Researcher: The target is a PaaI family thioesterase from Bacillaceae, with this sequence: MKEADEGDVTILLDIDEKHMNRNDTLHGGVHATMLDNVLGAVLHHRTELPSTTVSLNVNYLAPVKKGRLSATGTILQLGYKSATVEGVITDATGTAIAKGTGTFKILRKG

The starting minibinder is: GPARRRARRTRTLEVPDPDDPSRTIRVRAEAEAEQRSPNETHINVYAESLNDEPTPFLFGIPNPDFDSFDFDLRPSPFAMDSLELEMVIRN

The predicted pose of the binder on its target:
Amino acid sequence: MKEADEGDVTILLDIDEKHMNRNDTLHGGVHATMLDNVLGAVLHHRTELPSTTVSLNVNYLAPVKKGRLSATGTILQLGYKSATVEGVITDATGTAIAKGTGTFKILRKG
Amino acid sequence: GPARRRARRTRTLEVPDPDDPSRTIRVRAEAEAEQRSPNETHINVYAESLNDEPTPFLFGIPNPDFDSFDFDLRPSPFAMDSLELEMVIRN
């Protein structure tokens, strides 16, 4: 059974008017912030080691203007010093708002 | 020893303004971790500019270690008046 990572780490954000850009849509920085943090936290939860983001790719799937956003992630590949993690941001109805993939350097001693 | 249920870390930083290197932006950032149950930890993070300007920084990945709780800030191409997130970790 492979559901240990499902719901293990969740990031929540309540949308506020300060999160909106000039086109009355959510700033891309909000998506990146949520994804970078949840992907890193999922990795930390698994490894108990600090890590640093090497790259982050974000695909914007749907606009959103209000409500609570939720981000979750899943490790795709875990090596000794590196990892690939993917994640998704959803709104309260379960609609996918954005999706991302990140690569991380794991900071190991010795 | 008894299990710790809460940890807090507050940082105030002066970081260069990415659009004007002759200026600095003072940022107050804080994170608080609370173990709400044996299997569930909540971490609330918040950052704001003390210059009454949007903050151009993201949180780094919070470390949920209650004994050495810390976090970092990383540059962002985006700036917001403040940033507030909640992270929920289930074991």
């Amino acid at each position: 059974m492979k559901e240990a990572d499902e719901g293990d780490v969740t990031i929540l954000l309540d949308i506020d008017e300060k999160h909106m850009n000039r086109n009355d849509t959510l700033h891309g920085g909000v998506h990146a912030t949520m994804l970078d943090n949840v992907l890193g936290a999922v990795l930390h939860h698994r490894t108990e080691l600090p890590s640093t983001t090497v790259s982050l790719n974000v695909n914007y799937l749907a606009p959103v203007k209000k409500g609570r956003l939720s981000a979750t992630g899943t490790i795709l590949q875990l090596g000794y010093k590196s990892a690939t993690v993917e994640g998704v941001i959803t709104d309260a109805t379960g609609t996918a708002i954005a999706k991302g993939t990140g690569t991380f350097k794991i900071l190991r001693k010795g | 020893g008894p299990a710790r249920r809460r940890a807090r870390r507050t940082r105030t930083l002066e970081v260069p303004d990415p659009d004007d290197p002759s200026r600095t932006i003072r940022v107050r950032a804080e994170a608080e971790a609370e173990q709400r149950s044996p299997n569930e930890t909540h971490i609330n993070v918040y950052a704001e500019s003390l210059n009454d300007e949007p903050t151009p920084f993201l949180f780094g990945i919070p470390n949920p270690d209650f004994d050495s709780f810390d976090f970092d800030l990383r540059p962002s191409p985006f700036a917001m008046d403040s940033l507030e997130l909640e992270m929920v970790i289930r074991n």

Modeller: All structures and outcomes here are computed predictions, untested by experiment.

Researcher: Would V88N make the binder hold the target any differently?

Modeller: Yes, far more weakly, by prediction. Binder Val88, in strand 6, pairs its backbone with target Thr10, whereas the mutant cannot be placed reliably. Asparagine is a poorer strand former and may undermine that pairing.

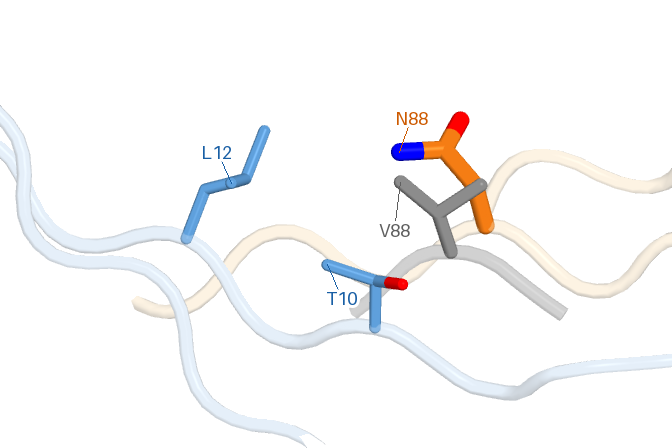
V88N near target Thr10 and Leu12, with the old side chain gray, the new one orange and target residues blue. The close-ups each come from a single predicted structure, whose polar contacts are dashed; the text follows the consensus of the predictions, so the two can differ.

Researcher: Does M80Y leave binding unchanged?

Modeller: No, predicted binding goes down. Either loop residue rests against target Val30, and binder Leu83 now joins it there, so the contacts don't explain the decline.

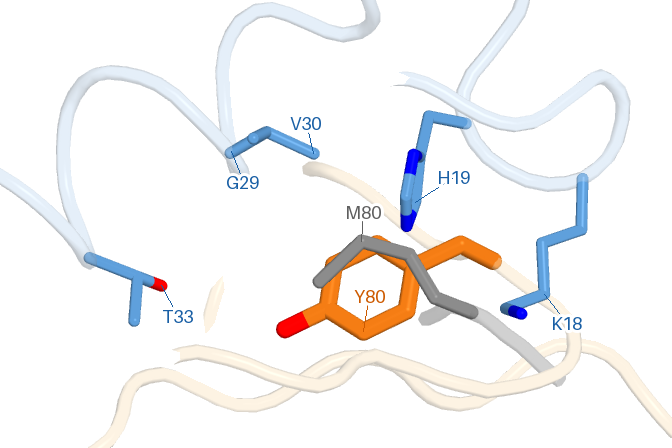
M80Y with target Gly29, Val30 and Thr33.

Researcher: Is E86M+I89Y an upgrade or a downgrade?

Modeller: Neither; a sideways move in the predictions, and it is not kept. Binder Met86 preserves the backbone pairing and packing with target Leu12. Further along strand 6, Tyr89 retains isoleucine's contact with target Val9 but loses His45.

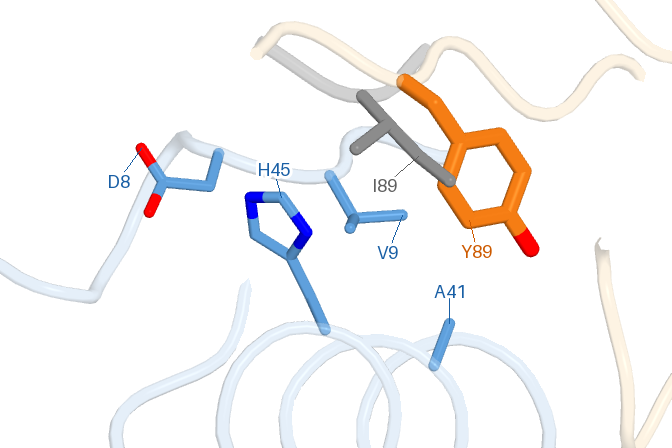
I89Y with target Val9, Ala41 and His45.

Researcher: Would N91D make any difference?

Modeller: Yes, it is predicted to bind more strongly and becomes the running best. The binder's terminal Asn91 only grazes target His45, while Asp91 hydrogen-bonds to it. A carboxylate plausibly makes a better partner for histidine. Binder Glu86 meanwhile stops packing against target Leu12.

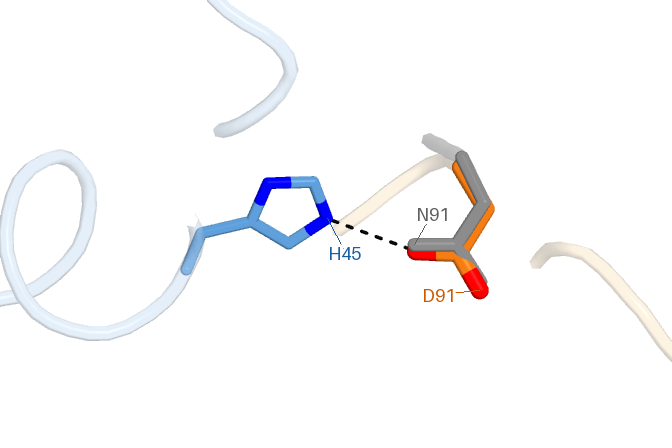
N91D beside target His45.

Researcher: Does binding stay the same with E86D+D91E?

Modeller: No, computed binding falls. Binder position 86 trades backbone pairing with target Leu12 for a salt bridge to Lys18, and the longer Glu91 loses the hydrogen bond to target His45. The binder shifts although both charges are conserved; neither substitution can be blamed alone.

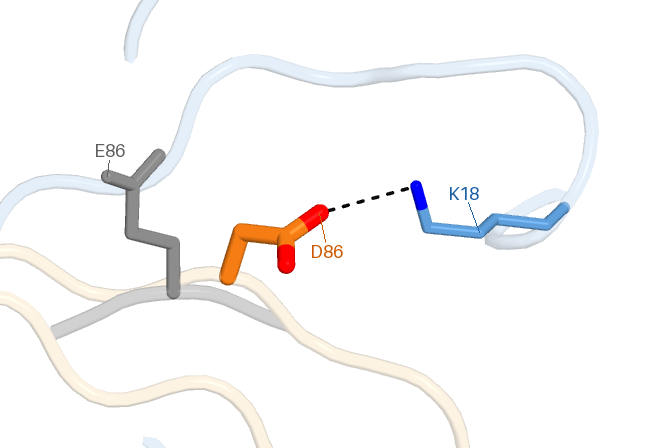
E86D near target Lys18, with the old binder laid onto the new pose.

Researcher: Is A79S+D91K a step up or down?

Modeller: A predicted step down. Binder Ala79's backbone hydrogen bond to target His27 disappears, as does Asp91's bond to target His45. Neither new loop residue finds a lasting partner, so either loss could matter.

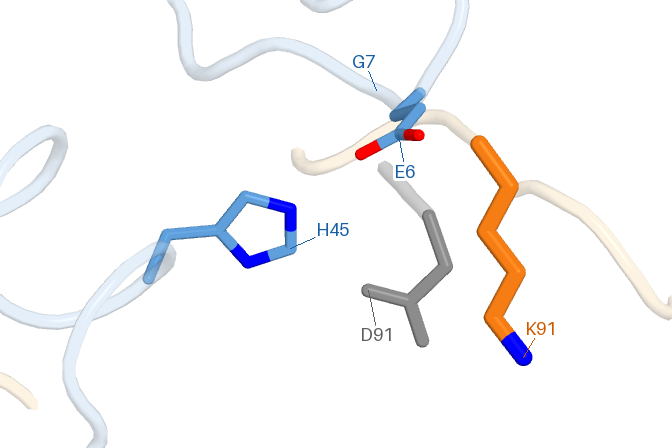
D91K with target Glu6, Gly7 and His45.

Researcher: Would I61D+M87F bind differently from the running best?

Modeller: Yes, far more weakly in the predictions, with no dependable placement. Binder Ile61, in strand 4, normally lies against target Asn37, and Met87 against target Val9, Ile11 and Ala41. Burying a charge or fitting a rigid ring could each be the trouble.

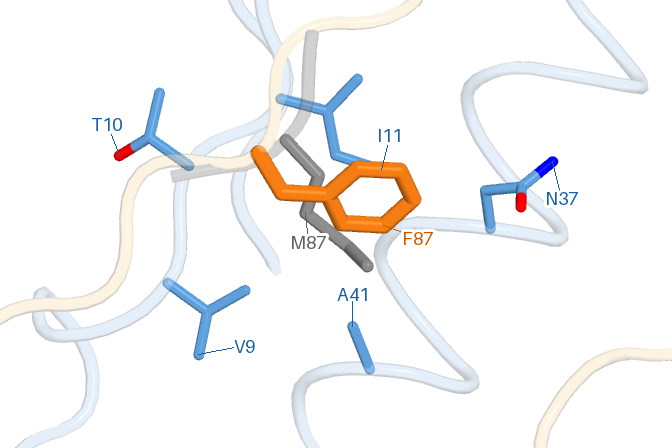
M87F among target Val9, Ile11, Asn37 and Ala41.

Researcher: Does L85K+D91N leave binding unchanged?

Modeller: No, modelled binding drops sharply. Binder Leu85 covers target Ile11 and Leu13; lysine loses Leu13 and hydrogen-bonds to target Asn37. Asn91 merely restores the starting residue and here still bonds to target His45, so a charge on that hydrophobic patch probably explains the size of the drop.

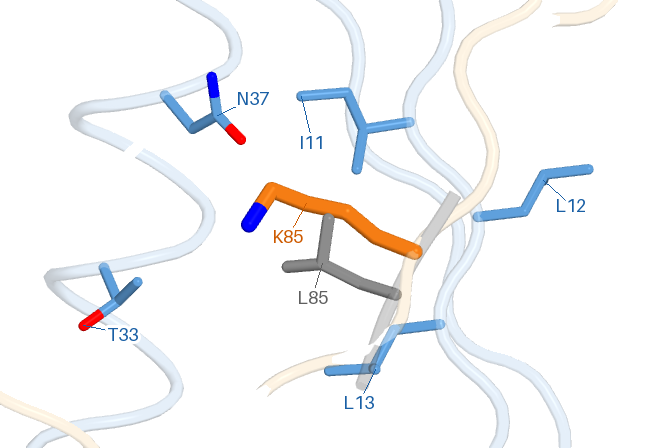
L85K among target Ile11, Leu13 and Asn37.

Researcher: Is M87R an upgrade or a downgrade?

Modeller: A large predicted downgrade. Arginine still reaches target Ile11 and Ala41 but loses Val9. The binder shifts, gaining contacts with target Asn57 and Tyr60 but breaking its Arg74 salt bridge to target Asp36. Methionine's nonpolar surroundings seem ill suited to a charge.

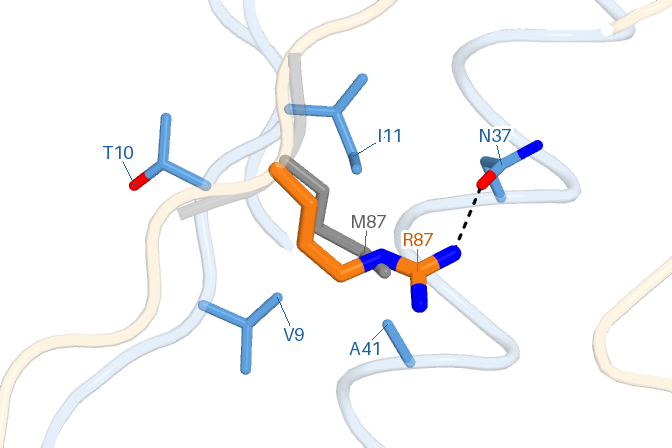
M87R among target Val9, Ile11 and Ala41.

Researcher: Would F59T alter binding?

Modeller: Yes, it is expected to weaken. This strand 4 position keeps its backbone hydrogen bond to target Asn37, but binder Ile61 stops packing there, despite gains elsewhere at target Lys18 and Leu12. The phenylalanine may help position its strand.

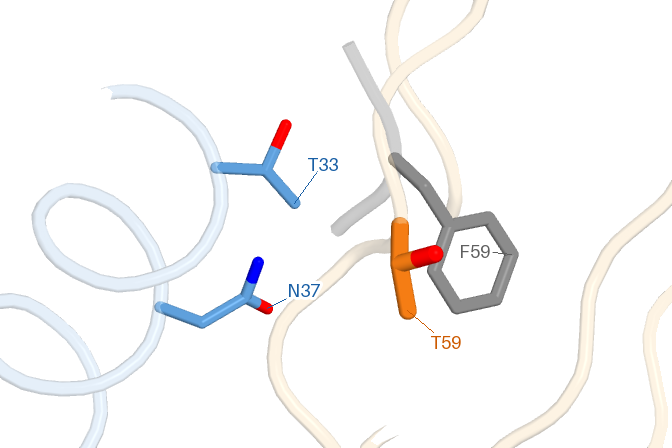
F59T near target Thr33 and Asn37.

Researcher: Is binding unchanged by N63G+L85F?

Modeller: No, predicted binding goes up, and both substitutions carry forward. Binder Phe85 keeps leucine's contacts with target Ile11 and Leu13 and adds Thr33 and Asn37, spanning the target's strand and helix. In the binder's loop, Gly63 gives up most of asparagine's contact with target His44. The ring's reach is a plausible cause, but its effect is not isolated.

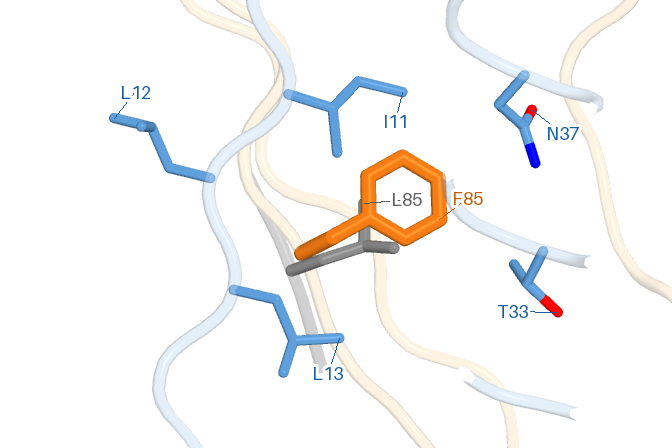
L85F among target Ile11, Leu13, Thr33 and Asn37.

Researcher: Is G63V+M80V a gain or a loss?

Modeller: A loss in computed binding. Binder Val63 settles against target Ala41 and His44, and Val80 adds target Val30 to Gly29. However, neighboring binder residues Pro64 and Ala79 lose their contacts with target His44 and His27, respectively. The branched side chains may distort these loops.

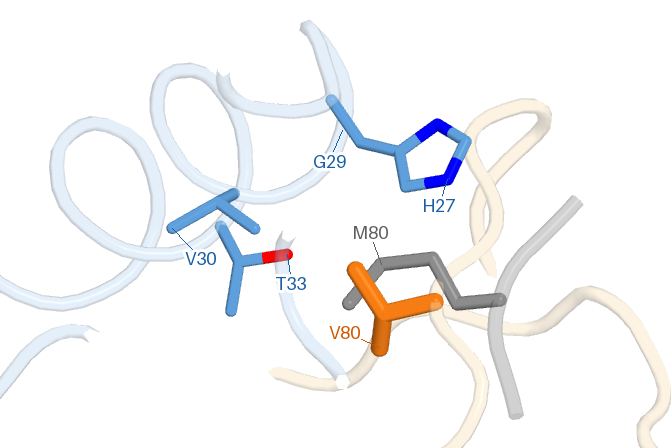
M80V with target His27, Gly29 and Val30.

Researcher: Would the T55V+P62N mutant bind any differently?

Modeller: Yes, more strongly by prediction, making it the running best. Binder loop position 55 has no persistent target contact either way, and position 62 in strand 4 still only brushes target Ser51. Elsewhere, binder Arg74 gains a hydrogen bond to target Thr53, while Phe78 and Leu83 reach target Ala32 and Leu13, respectively. The pair's benefit appears indirect.

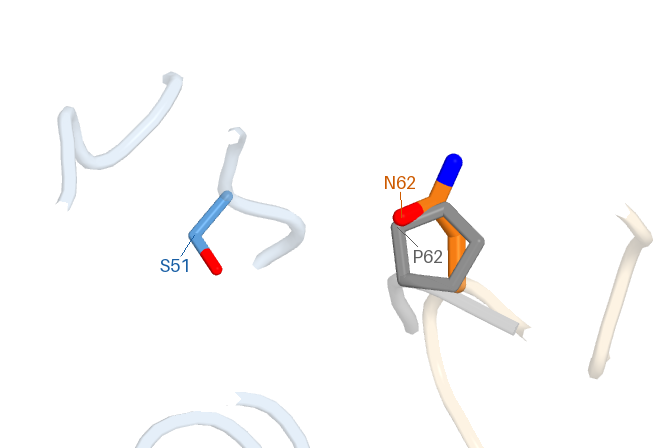
P62N beside target Ser51.

Researcher: Does M80T+L83S leave binding as it is?

Modeller: No, predicted binding falls steeply. Binder position 80 loses target Gly29, and position 83 gives up target Leu13 and Thr33, only skimming Lys18. Together, these smaller polar residues probably leave too much surface uncovered.

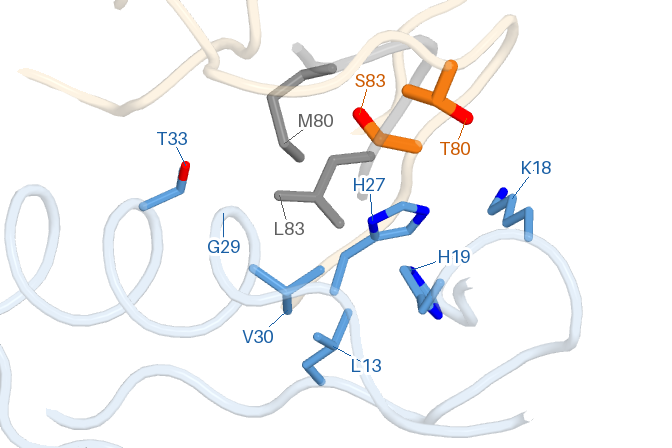
M80T+L83S with target Leu13, Lys18, Gly29 and Thr33.

Researcher: Is P64F+F85M an upgrade or a downgrade?

Modeller: A large downgrade as modelled, with a different pose. Binder Phe64 loses proline's hold on target Ala41 and His44. Met85 keeps target Ile11, Leu13 and Thr33 but exchanges Asn37 for Met34. Losing proline's rigidity, the ring at 85, or both could be responsible.

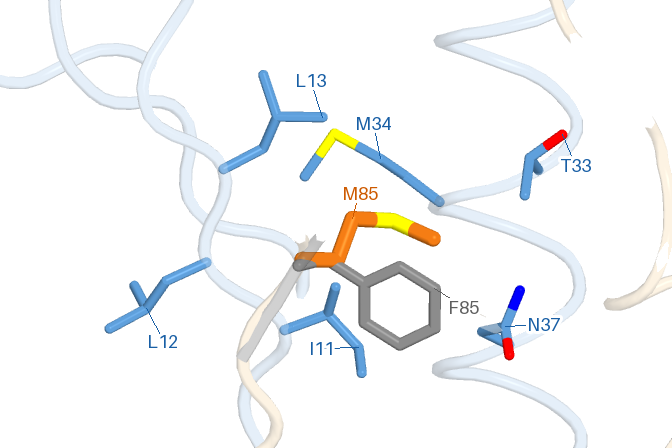
F85M among target Ile11, Leu13, Thr33, Met34 and Asn37.

Researcher: Would E84H change how well it binds?

Modeller: Yes, predicted binding weakens. Either side chain on strand 6 hardly meets target Leu13. Binder Met80 gains target Val30 and Arg74 loses its hydrogen bond to target Thr53, but nothing local explains the result.

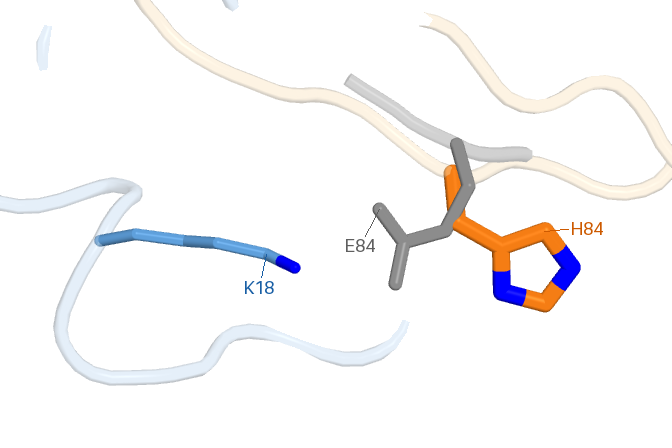
E84H near target Lys18.

Researcher: Does S82E leave binding unchanged?

Modeller: No, computed binding goes far down. Binder Ser82 only grazes target Lys18, whereas Glu82 makes a backbone hydrogen bond to it. Yet the binder shifts, losing the Arg74 bond to target Thr53 and packing at target Ala32 and Leu13, which apparently outweighs the gain.

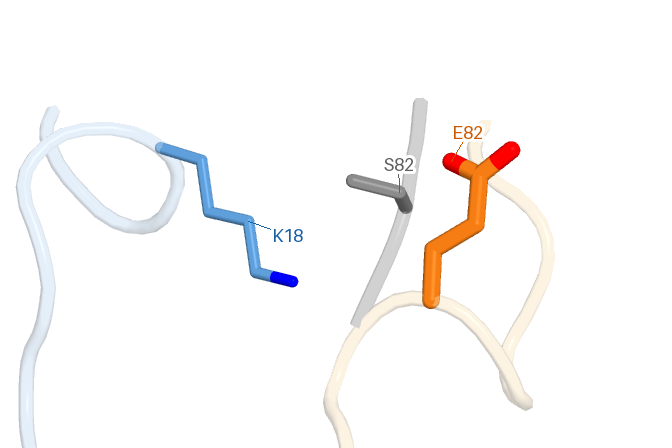
S82E beside target Lys18.

Researcher: Is E84Q+E86V a step up or down?

Modeller: A big predicted step down. Binder position 84 stays peripheral, and Val86 keeps the backbone pairing with target Leu12 but no longer packs against it. Binder Pro64 and Phe78 also lose target Ala41 and His27, respectively. These modest changes don't fully explain so large a fall.

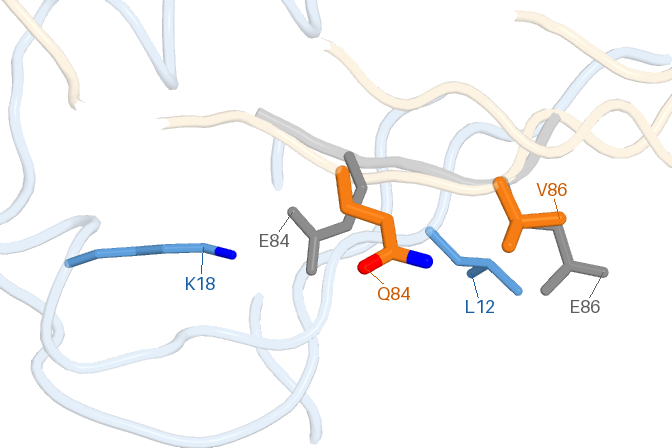
E84Q+E86V with target Leu12 and Lys18.

Researcher: Which design is best overall?

Modeller: The one carrying T55V+P62N+N63G+L85F+N91D, predicted to bind far better than the start, with a confidently modelled interface: GPARRRARRTRTLEVPDPDDPSRTIRVRAEAEAEQRSPNETHINVYAESLNDEPVPFLFGINGPDFDSFDFDLRPSPFAMDSLEFEMVIRD

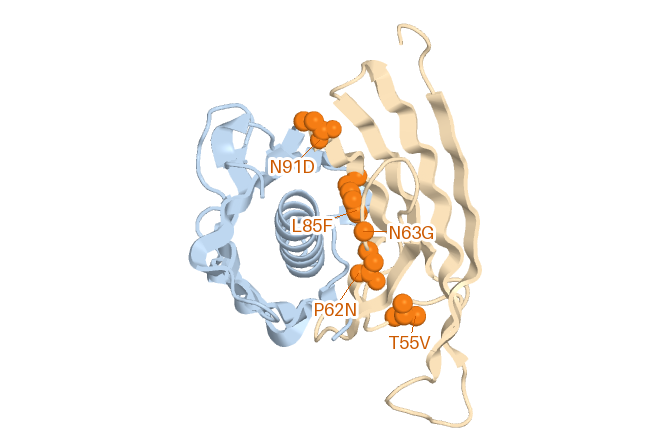
The final complex, with the target pale blue, the binder pale orange and side chains that differ from the start as orange spheres.

Researcher: What does this target want from a binder?

Modeller: The predictions favor a strand whose backbone at binder positions 86, 88 and 90 pairs with target Leu12, Thr10 and Asp8, with a good strand former such as valine at 88. Hydrophobic binder residues Leu83, Phe85, Met87 and Ile89 cover target Val9, Ile11, Leu13 and the adjacent helix.

Around that core, they favor binder Pro64 against target Ala41 and His44, and aromatic Phe78 and flexible Met80 near target Gly29. Binder Phe59 and Ile61 make backbone bonds to target Asn37, Arg74 engages target Asp36 and Thr53, and a short acid at 91 meets target His45.

They disfavor positive charge at binder positions 85 and 87, asparagine at 88, glutamate at 82, and small polar residues at 80 and 83 together. Tyrosine at 80, threonine at 59 and histidine at 84 also fare worse. An added contact is no assurance of better predicted binding when it disturbs those already present.